Engineer: The target is an SCP domain-containing protein from Plagiorchiida, possibly a single domain of it: MQFGLGCITLTLLLVSGLSKITEREKHSLLTLHNQAREKALLGKILGQPAALRMPMMVWDDRLAQKAEIWSNKCTVGHDSKSDRADPRWSWVGQNFAAGGSVELGFNLWFNEHSSYNISTLKCNGVCGHYTQIIWADSTSLGCGVTDCPRSTFLYGKSIVCNYGPG

The starting antibody Fv, heavy chain (HC) and light chain (LC), is: VH: EVQLVESGGGLIQPGGSLRLSCVVSGFSLRFNELSWIRQAPGKGLEWVSVIYGENHIGYADSVKGRFTISRDSSQNTLYLQMNSLRAEDTAVYYCARNDFDDYAWGQGTLVTVSS VL: DIQMTQSPSPLSASVGDRVTITCQASQDVSNYVNWYQQKPGKAPKLLIHDATNLQAGVPSRFSGSGSGTDFTFTISSLQPEDIATYYCQQLADLPYTFGGGTKVEIK

Predicted complex (target, then binder):
């Protein structure tokens, strides 16, 4: 009885993609998010009050896979809500950045805190990336990162993070 | 200023156990990526283990199942528990911080596994 | 595991020579390669991080280039104090493997 071995081998070979987030990039993005959320909990974000709760997020491979698919297109912006949807949540949030490093991209998102007023829920400018990072109900994070050709993508890396729930 | 100081090295017989410590200062262990690296006498550098965050640990295949990395954030100390030691584990062991643009290494501690 | 093939090993050169050391990764590591200098009896010293970024206090004669799989470390004008063993390391994926090292000697 030898049928099981061939099926397993074929299934494993079909999962490869064009570009996959490195372990270093996964570590950096998860750590940066959870460091920022700890700052929010301790009241250490300049101009923002302490959060009442801010659980750490855990990595989610399904969110990451969908983020990677979008990242690999090397397109500025977000995918459609239906493209990143997951039945575990009514809403999957997303942050997008372009830049030379994942750290730089994250800082573009996080530094929006300087324009956000939590007391009025108003923003002077763009704040949706920051508010997603510190959204207390978010439990899961999954990201994709692609080194894009400079000829078609001026900034180098396409950085996409999906949040469950958003 | 960032400092990492290893200790706990020494002479041990094959099959024995030893626990290395790395006391850190100038940064918090909680969210930093920390590694153990070793260098056998006259040989090159070999990465051994990493810990970052609460849930993420990696090991080199040569030590998997025998070594355990851990940390105690209240003591600012990283540990490497080494069990079932073999002659090929003889090396200087370094702890290192690999956090973005801020890389730092300790001075190393010698582990000798010999009959 | 990602293999880091470092060459040449060893390398002999004269003071003032341009020295080039290469590392080739067995798969794409983006720009996540570090270069270290190690003198006898000392801990390794980081010279270049993320392929091209010179650490503070490191002389400008040291440089790095490359991305993906092919990486180059250069000493533009070899000095007597540059006698050491040089290592590359990829930090893209576990295990964070090192190259075999290049011992640089004066001719």
């Amino acid at each position: 009885m030898q049928f099981g071995l061939g099926c397993i081998t074929l299934t494993l070979l079909l999962v490869s993609g064009l570009s996959k987030i490195t372990e270093r990039e996964k570590h950096s993005l998860l750590t940066l998010h959870n460091q920022a959320r700890e700052k929010a909990l301790l009241g250490k974000i300049l101009g923002q009050p302490a959060a009442l709760r801010m659980p750490m997020m855990v990595w989610d491979d399904r969110l990451a896979q969908k983020a990677e698919i979008w990242s690999n297109k090397c397109t500025v912006g977000h995918d459609s809500k239906s493209d990143r949807a997951d039945p575990r949540w009514s809403w999957v949030g997303q942050n997008f950045a372009a830049g030379g490093s994942v750290e730089l991209g994250f800082n573009l998102w996080f530094n929006e805190h300087s324009s956000y007023n939590i007391s009025t829920l108003k923003c002077n400018g763009v704040c949706g990336h920051y508010t997603q990072i510190i959204w207390a109900d978010s439990t899961s994070l999954g990201c994709g990162v692609t080194d894009c050709p400079r000829s078609t993508f001026l900034y180098g890396k396409s950085i996409v993070c999906n949040y469950g729930p958003g | 200023e960032v400092q990492l100081v290893e200790s706990g090295g020494g002479l041990i017989q094959p099959g024995g156990s030893l626990r290395l410590s790395c006391v850190v200062s100038g940064f918090s262990l909680r969210f930093n990526e920390l590694s153990w690296i070793r260098q056998a006498p006259g040989k090159g550098l070999e990465w051994v283990s990493v810990i970052y965050g609460e849930n993420h640990i990696g090991y080199a295949d040569s030590v998997k199942g025998r070594f355990t990395i851990s940390r105690d954030s209240s003591q600012n100390t990283l540990y490497l528990q080494m069990n079932s030691l073999r002659a090929e584990d003889t090396a200087v062991y370094y702890c290192a911080r690999n956090d973005f643009d801020d890389y730092a290494w300790g001075q190393g501690t010698l582990v000798t596994v010999s009959s | 595991d990602i293999q880091m093939t470092q060459s040449p090993s060893p390398l002999s050169a004269s003071v003032g020579d341009r020295v080039t050391i290469t590392c080739q990764a067995s798969q794409d590591v983006s720009n996540y390669v570090n270069w270290y200098q190690q003198k006898p009896g000392k801990a390794p010293k980081l010279l270049i991080h993320d392929a091209t970024n010179l650490q503070a206090g490191v002389p400008s004669r040291f440089s790095g280039s490359g991305s993906g799989t092919d990486f180059t470390f250069t000493i533009s004008s070899l000095q007597p104090e540059d006698i050491a063993t040089y290592y590359c390391q990829q930090l893209a994926d576990l295990p964070y493997t090192f190259g075999g090292g290049t011992k640089v000697e004066i001719k």

How does it sit?

Analyst: Structures and binding outcomes here are all predicted, not measured. Numbering is sequential along each chain, and residues without HC or LC are the target's.

The Fv lies along a helix. At one end, LC CDR3 meets Thr22, Glu23 and Arg24, while LC Tyr32 touches Arg24 and Glu25. Further along, HC Tyr52 meets His27, HC Phe31 rests against Asn34, Gln35 and Glu38, and HC Arg30 forms a salt bridge with Glu38. LC Ser30 hydrogen-bonds to the strand residues Asp147 and Lys157.

Engineer: What does LC L94M do?

Analyst: Predicted binding is weaker. The CDR3 leucine lies against Glu23, whereas with methionine no reliable pose emerges. A longer, more flexible side chain may fit this edge poorly. The starting design remains the parent sequence.

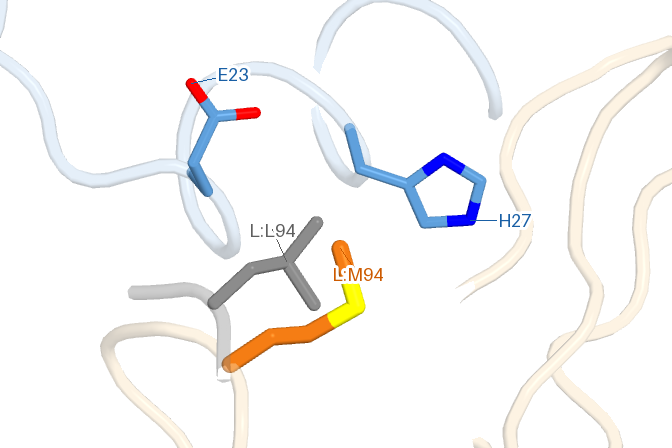
LC L94M near target Glu23 and His27, with the old side chain gray, the new one orange and target residues blue. Dashes in these pictures mark polar contacts in a single prediction; the text counts only contacts that most of the models share.

Engineer: And HC L34M with LC D93N?

Analyst: This design ranks higher and becomes the parent sequence. HC residue 34 has no consistent target contact either way. LC Asn93 keeps the aspartate's hydrogen bond to the Glu23 backbone and also nestles against that residue, while HC Glu33 gains a salt bridge with Arg24. Removing a negative charge beside a glutamate plausibly helps, but neither mutation is isolated.

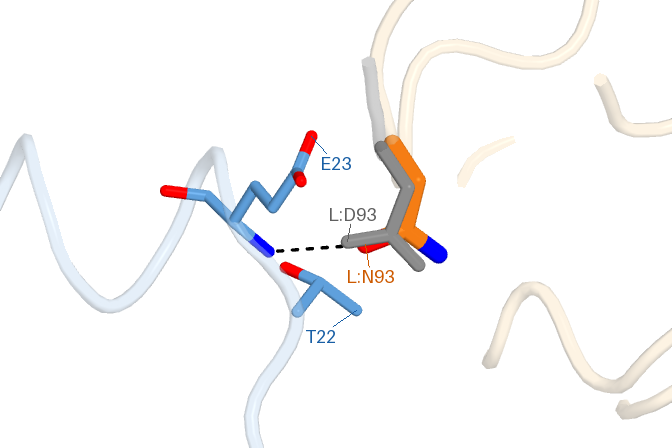
LC D93N beside target Thr22 and Glu23.

Engineer: What about LC A92N?

Analyst: It ranks far worse. LC Ala92 sits against Thr22, and its backbone hydrogen-bonds to the backbones of Glu23 and Arg24. With asparagine, the complex has no dependable pose. Such close backbone pairing probably leaves little room for a larger side chain.

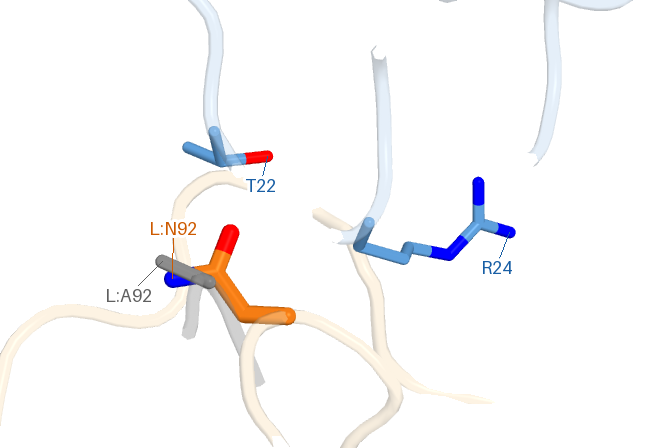
LC A92N with target Thr22 and Arg24.

Engineer: How do HC F31H and LC D50E fare together?

Analyst: They are predicted to weaken binding. HC His31 touches Gln35 just as the phenylalanine does. LC Asp50, in CDR2, only grazes Arg24 in the parent sequence, and the longer glutamate ends up near Glu103. That repulsion may contribute, as may HC Phe100 losing contact with Arg24 and Ser28.

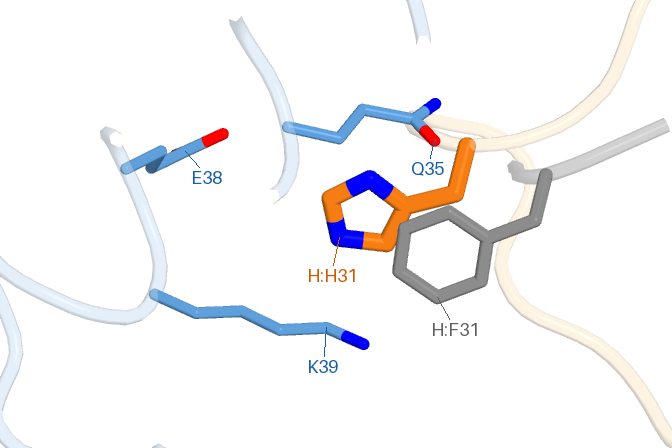
HC F31H near target Gln35, Glu38 and Lys39.

Engineer: Suppose we combine HC D101M and LC A92S?

Analyst: Predicted binding is much weaker, with no trustworthy pose. HC Asp101, in CDR3, hydrogen-bonds to the target's Ser101 but lies near the like-charged Glu103. Methionine removes both the charge and the bonding group, while serine adds a hydroxyl at the snug LC 92 position. Either could be responsible.

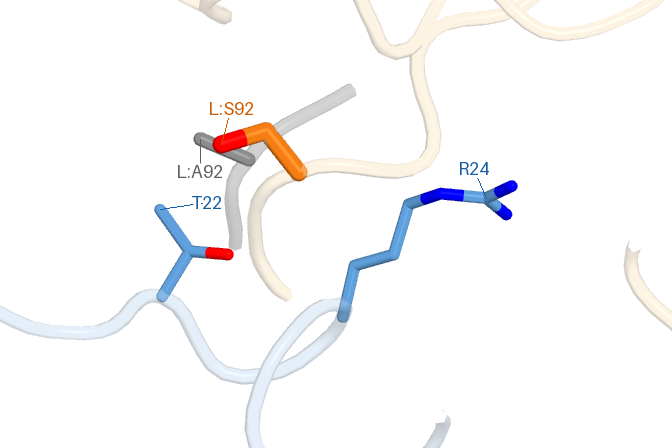
LC A92S with target Thr22 and Arg24.

Engineer: What happens with HC R30E and HC F100G?

Analyst: The design ranks far lower, and its placement is uncertain. HC Arg30 pairs with Glu38, so glutamate would turn attraction into repulsion. Glycine removes the CDR3 ring that lies across Arg24, Glu25, Ser28 and Val102. Both look costly, though their shares are unknown.

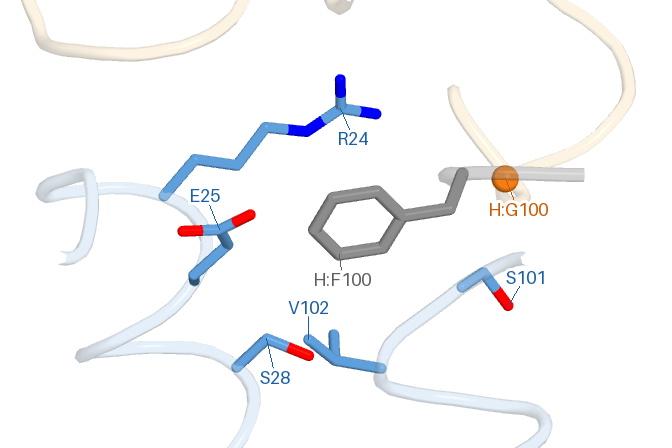
HC F100G laid onto the parent's pose, with target Arg24, Glu25, Ser28 and Val102.

Engineer: And HC R30E alongside LC N31E?

Analyst: This pair is predicted to impair binding severely. LC Asn31, in CDR1, touches Asp147 and hydrogen-bonds to Lys157. Glutamate might suit the lysine but would crowd the aspartate with negative charge, and HC Glu30 would again face Glu38. No convincing pose remains to tell these apart.

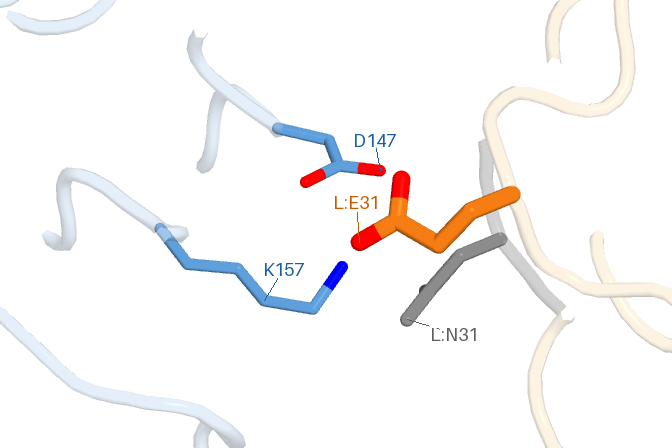
LC N31E laid onto the parent's pose, with target Asp147 and Lys157.

Engineer: How about HC F31M with LC A92Y?

Analyst: It ranks much worse, with no settled pose. Methionine replaces the flat ring against Gln35, and tyrosine puts a bulky ring where alanine meets Thr22. Crowding at LC 92 would fit the asparagine result, although the HC mutation may contribute.

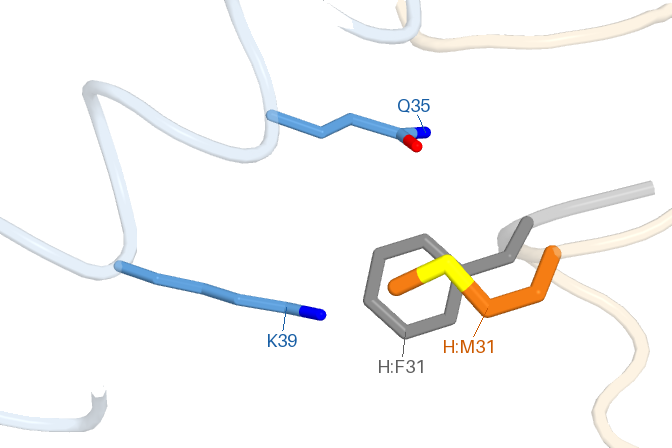
HC F31M laid onto the parent's pose, with target Gln35 and Lys39.

Engineer: What does HC E33V do alone?

Analyst: Predicted binding is weaker. The CDR1 glutamate forms a salt bridge with Arg24, which valine cannot do, and valine leans on His27 instead. The Fv shifts, and HC Tyr52 leaves Ser28 and Thr31. The new nonpolar contact apparently fails to replace what a polar group offers here.

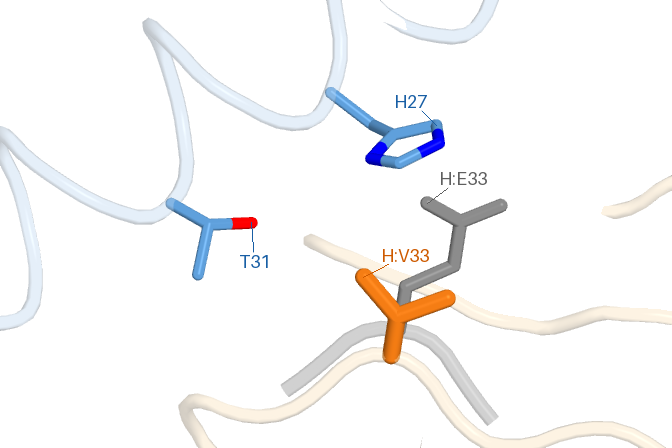
HC E33V near target His27 and Thr31, with the old binder laid onto the new pose.

Engineer: What about HC R30H and HC Y52H?

Analyst: The design ranks far lower and has no reliable pose. Histidine is shorter than arginine and mostly neutral, so it is a poor partner for Glu38. In CDR2, it offers a smaller ring than the tyrosine covering Ser28 and Thr31. Either loss could matter.

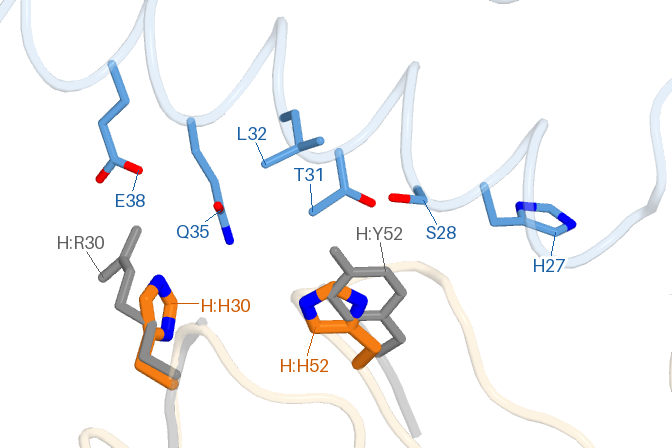
HC Y52H and R30H laid onto the parent's pose, with target His27, Ser28, Thr31 and Glu38.

Engineer: And HC R30S with LC Y96F?

Analyst: It ranks about the same, so the parent sequence stays. Serine gives up the Glu38 salt bridge, and LC residue 96 goes from brushing Arg24 to brushing Glu23. In a shifted pose, HC Phe31 gains Glu38 and Met56, and HC Glu33 trades Arg24 for a hydrogen bond to His27. Both salt bridges therefore seem dispensable when other contacts compensate.

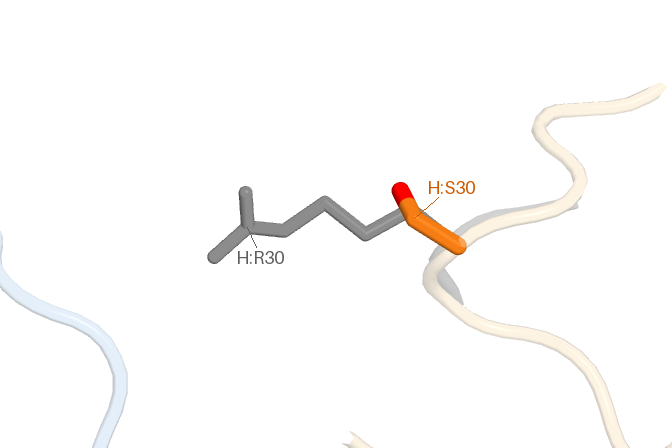
HC R30S with the old binder laid onto the new pose, and no target residue near enough to draw.

Engineer: What comes of LC N31K?

Analyst: It is predicted to weaken binding. Asparagine's contacts with Asp147 and Lys157 disappear, and the lysine only skims the target's Gly100 and Ser101 as the pose moves. A short, neutral amide probably suits this mixed-charge patch better than a long cation that Lys157 could repel.

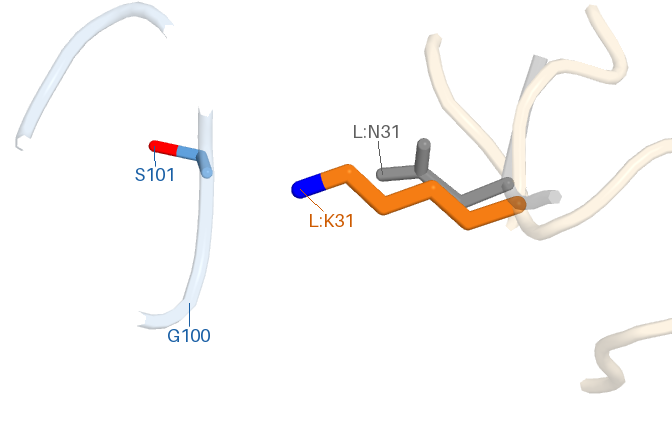
LC N31K near target Gly100 and Ser101, with the old binder laid onto the new pose.

Engineer: And LC L91V?

Analyst: Predicted binding is essentially unchanged, and the mutation is not kept. The CDR3 leucine rests against Arg24, which the shorter valine hardly reaches. The Fv shifts, losing HC Glu33's salt bridge but bringing HC Phe31 against Asn34 and Glu38, which may even things out.

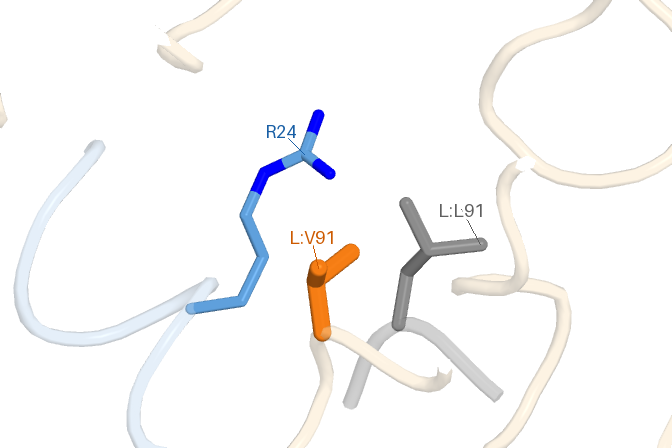
LC L91V beside target Arg24.

Engineer: How do HC E54G and LC L94A fare?

Analyst: They are predicted to improve binding, giving a new parent sequence. HC Glu54, in CDR2, sits close to the like-charged Glu38. Glycine removes that charge and makes a backbone hydrogen bond to Thr31. LC residue 94 goes from a backbone hydrogen bond with Glu23 to a faint touch. Relief of repulsion is a plausible reason, but the mutations are not separated.

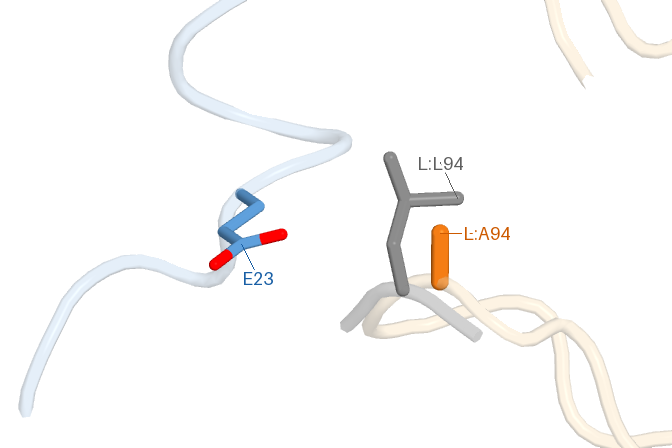
LC L94A beside target Glu23.

Engineer: What about LC A92N with LC N93D?

Analyst: Predicted binding is far weaker, without a credible pose. The parent sequence uses these residues to touch Thr22 and hydrogen-bond to the Glu23 and Arg24 backbones. Asparagine at LC 92 is already damaging alone, and aspartate restores a negative charge beside Glu23.

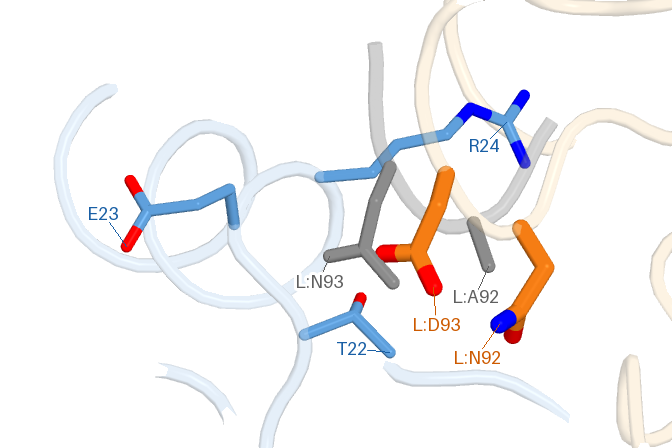
LC A92N and N93D with target Thr22, Glu23 and Arg24.

Engineer: And LC Y96H?

Analyst: It ranks better and is carried forward. The CDR3 tyrosine only grazes Arg24, and histidine has no lasting target contact. LC Tyr32 gains contact with Arg24 and LC Ala92 regains its backbone bond to Glu23, while HC CDR3 loses some contacts. Any benefit seems indirect, and the contacts do not fully explain it.

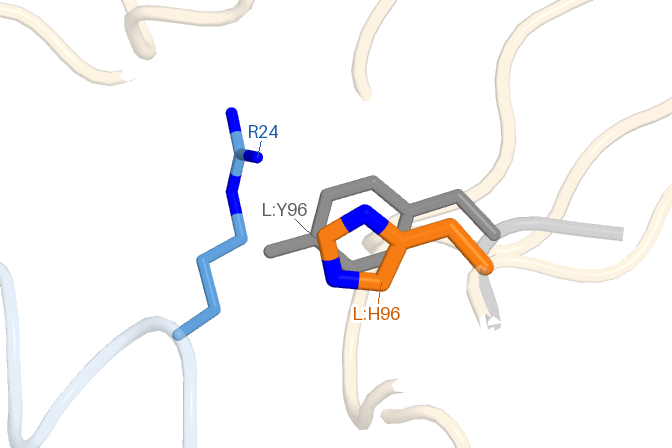
LC Y96H near target Arg24.

Engineer: Which design is best overall?

Analyst: That last one, carrying HC L34M and E54G with LC D93N, L94A and Y96H. It ranks far higher than the start, and its predicted interface is confident: VH: EVQLVESGGGLIQPGGSLRLSCVVSGFSLRFNEMSWIRQAPGKGLEWVSVIYGGNHIGYADSVKGRFTISRDSSQNTLYLQMNSLRAEDTAVYYCARNDFDDYAWGQGTLVTVSS VL: DIQMTQSPSPLSASVGDRVTITCQASQDVSNYVNWYQQKPGKAPKLLIHDATNLQAGVPSRFSGSGSGTDFTFTISSLQPEDIATYYCQQLANAPHTFGGGTKVEIK

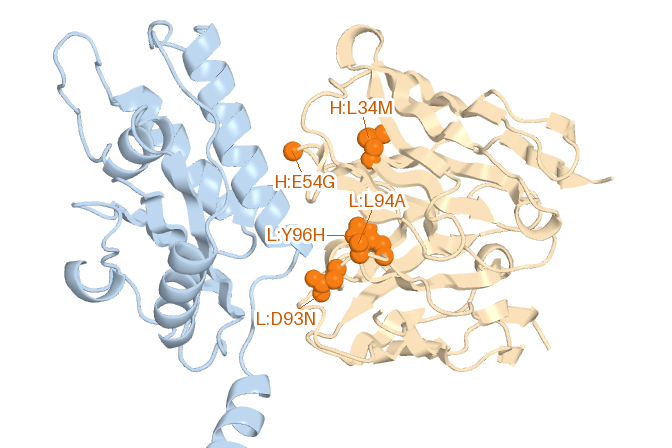
The final complex, target pale blue and binder pale orange, with side chains that differ from the start as orange spheres.

Engineer: So what does this target want from a binder?

Analyst: The predictions favor a close fit around Thr22 to Glu25. That means alanine at LC 92 for backbone pairing, with neutral LC Asn93 and small LC Ala94 beside Glu23, although those two arrive in paired mutations. Arg24 is the hub, met by HC Glu33, the HC Asn98 backbone and the aromatic HC Phe100, HC Tyr103 and LC Tyr32.

Along the helix, the best design keeps rings at HC 52 and HC 31, against His27 and the Thr31 to Glu38 stretch, and glycine at HC 54. HC Arg30 complements Glu38 but appears replaceable. Short, neutral polar residues at LC 30 and 31 suit Asp147 and Lys157, and histidine is favored over tyrosine at LC 96.

The predictions argue against enlarging LC Ala92, and against methionine at LC 94, lysine at LC 31 and valine at HC 33. More tentatively, they discourage stripping the ring from HC 100 or adding acidic side chains near Glu23, Glu38 or Glu103.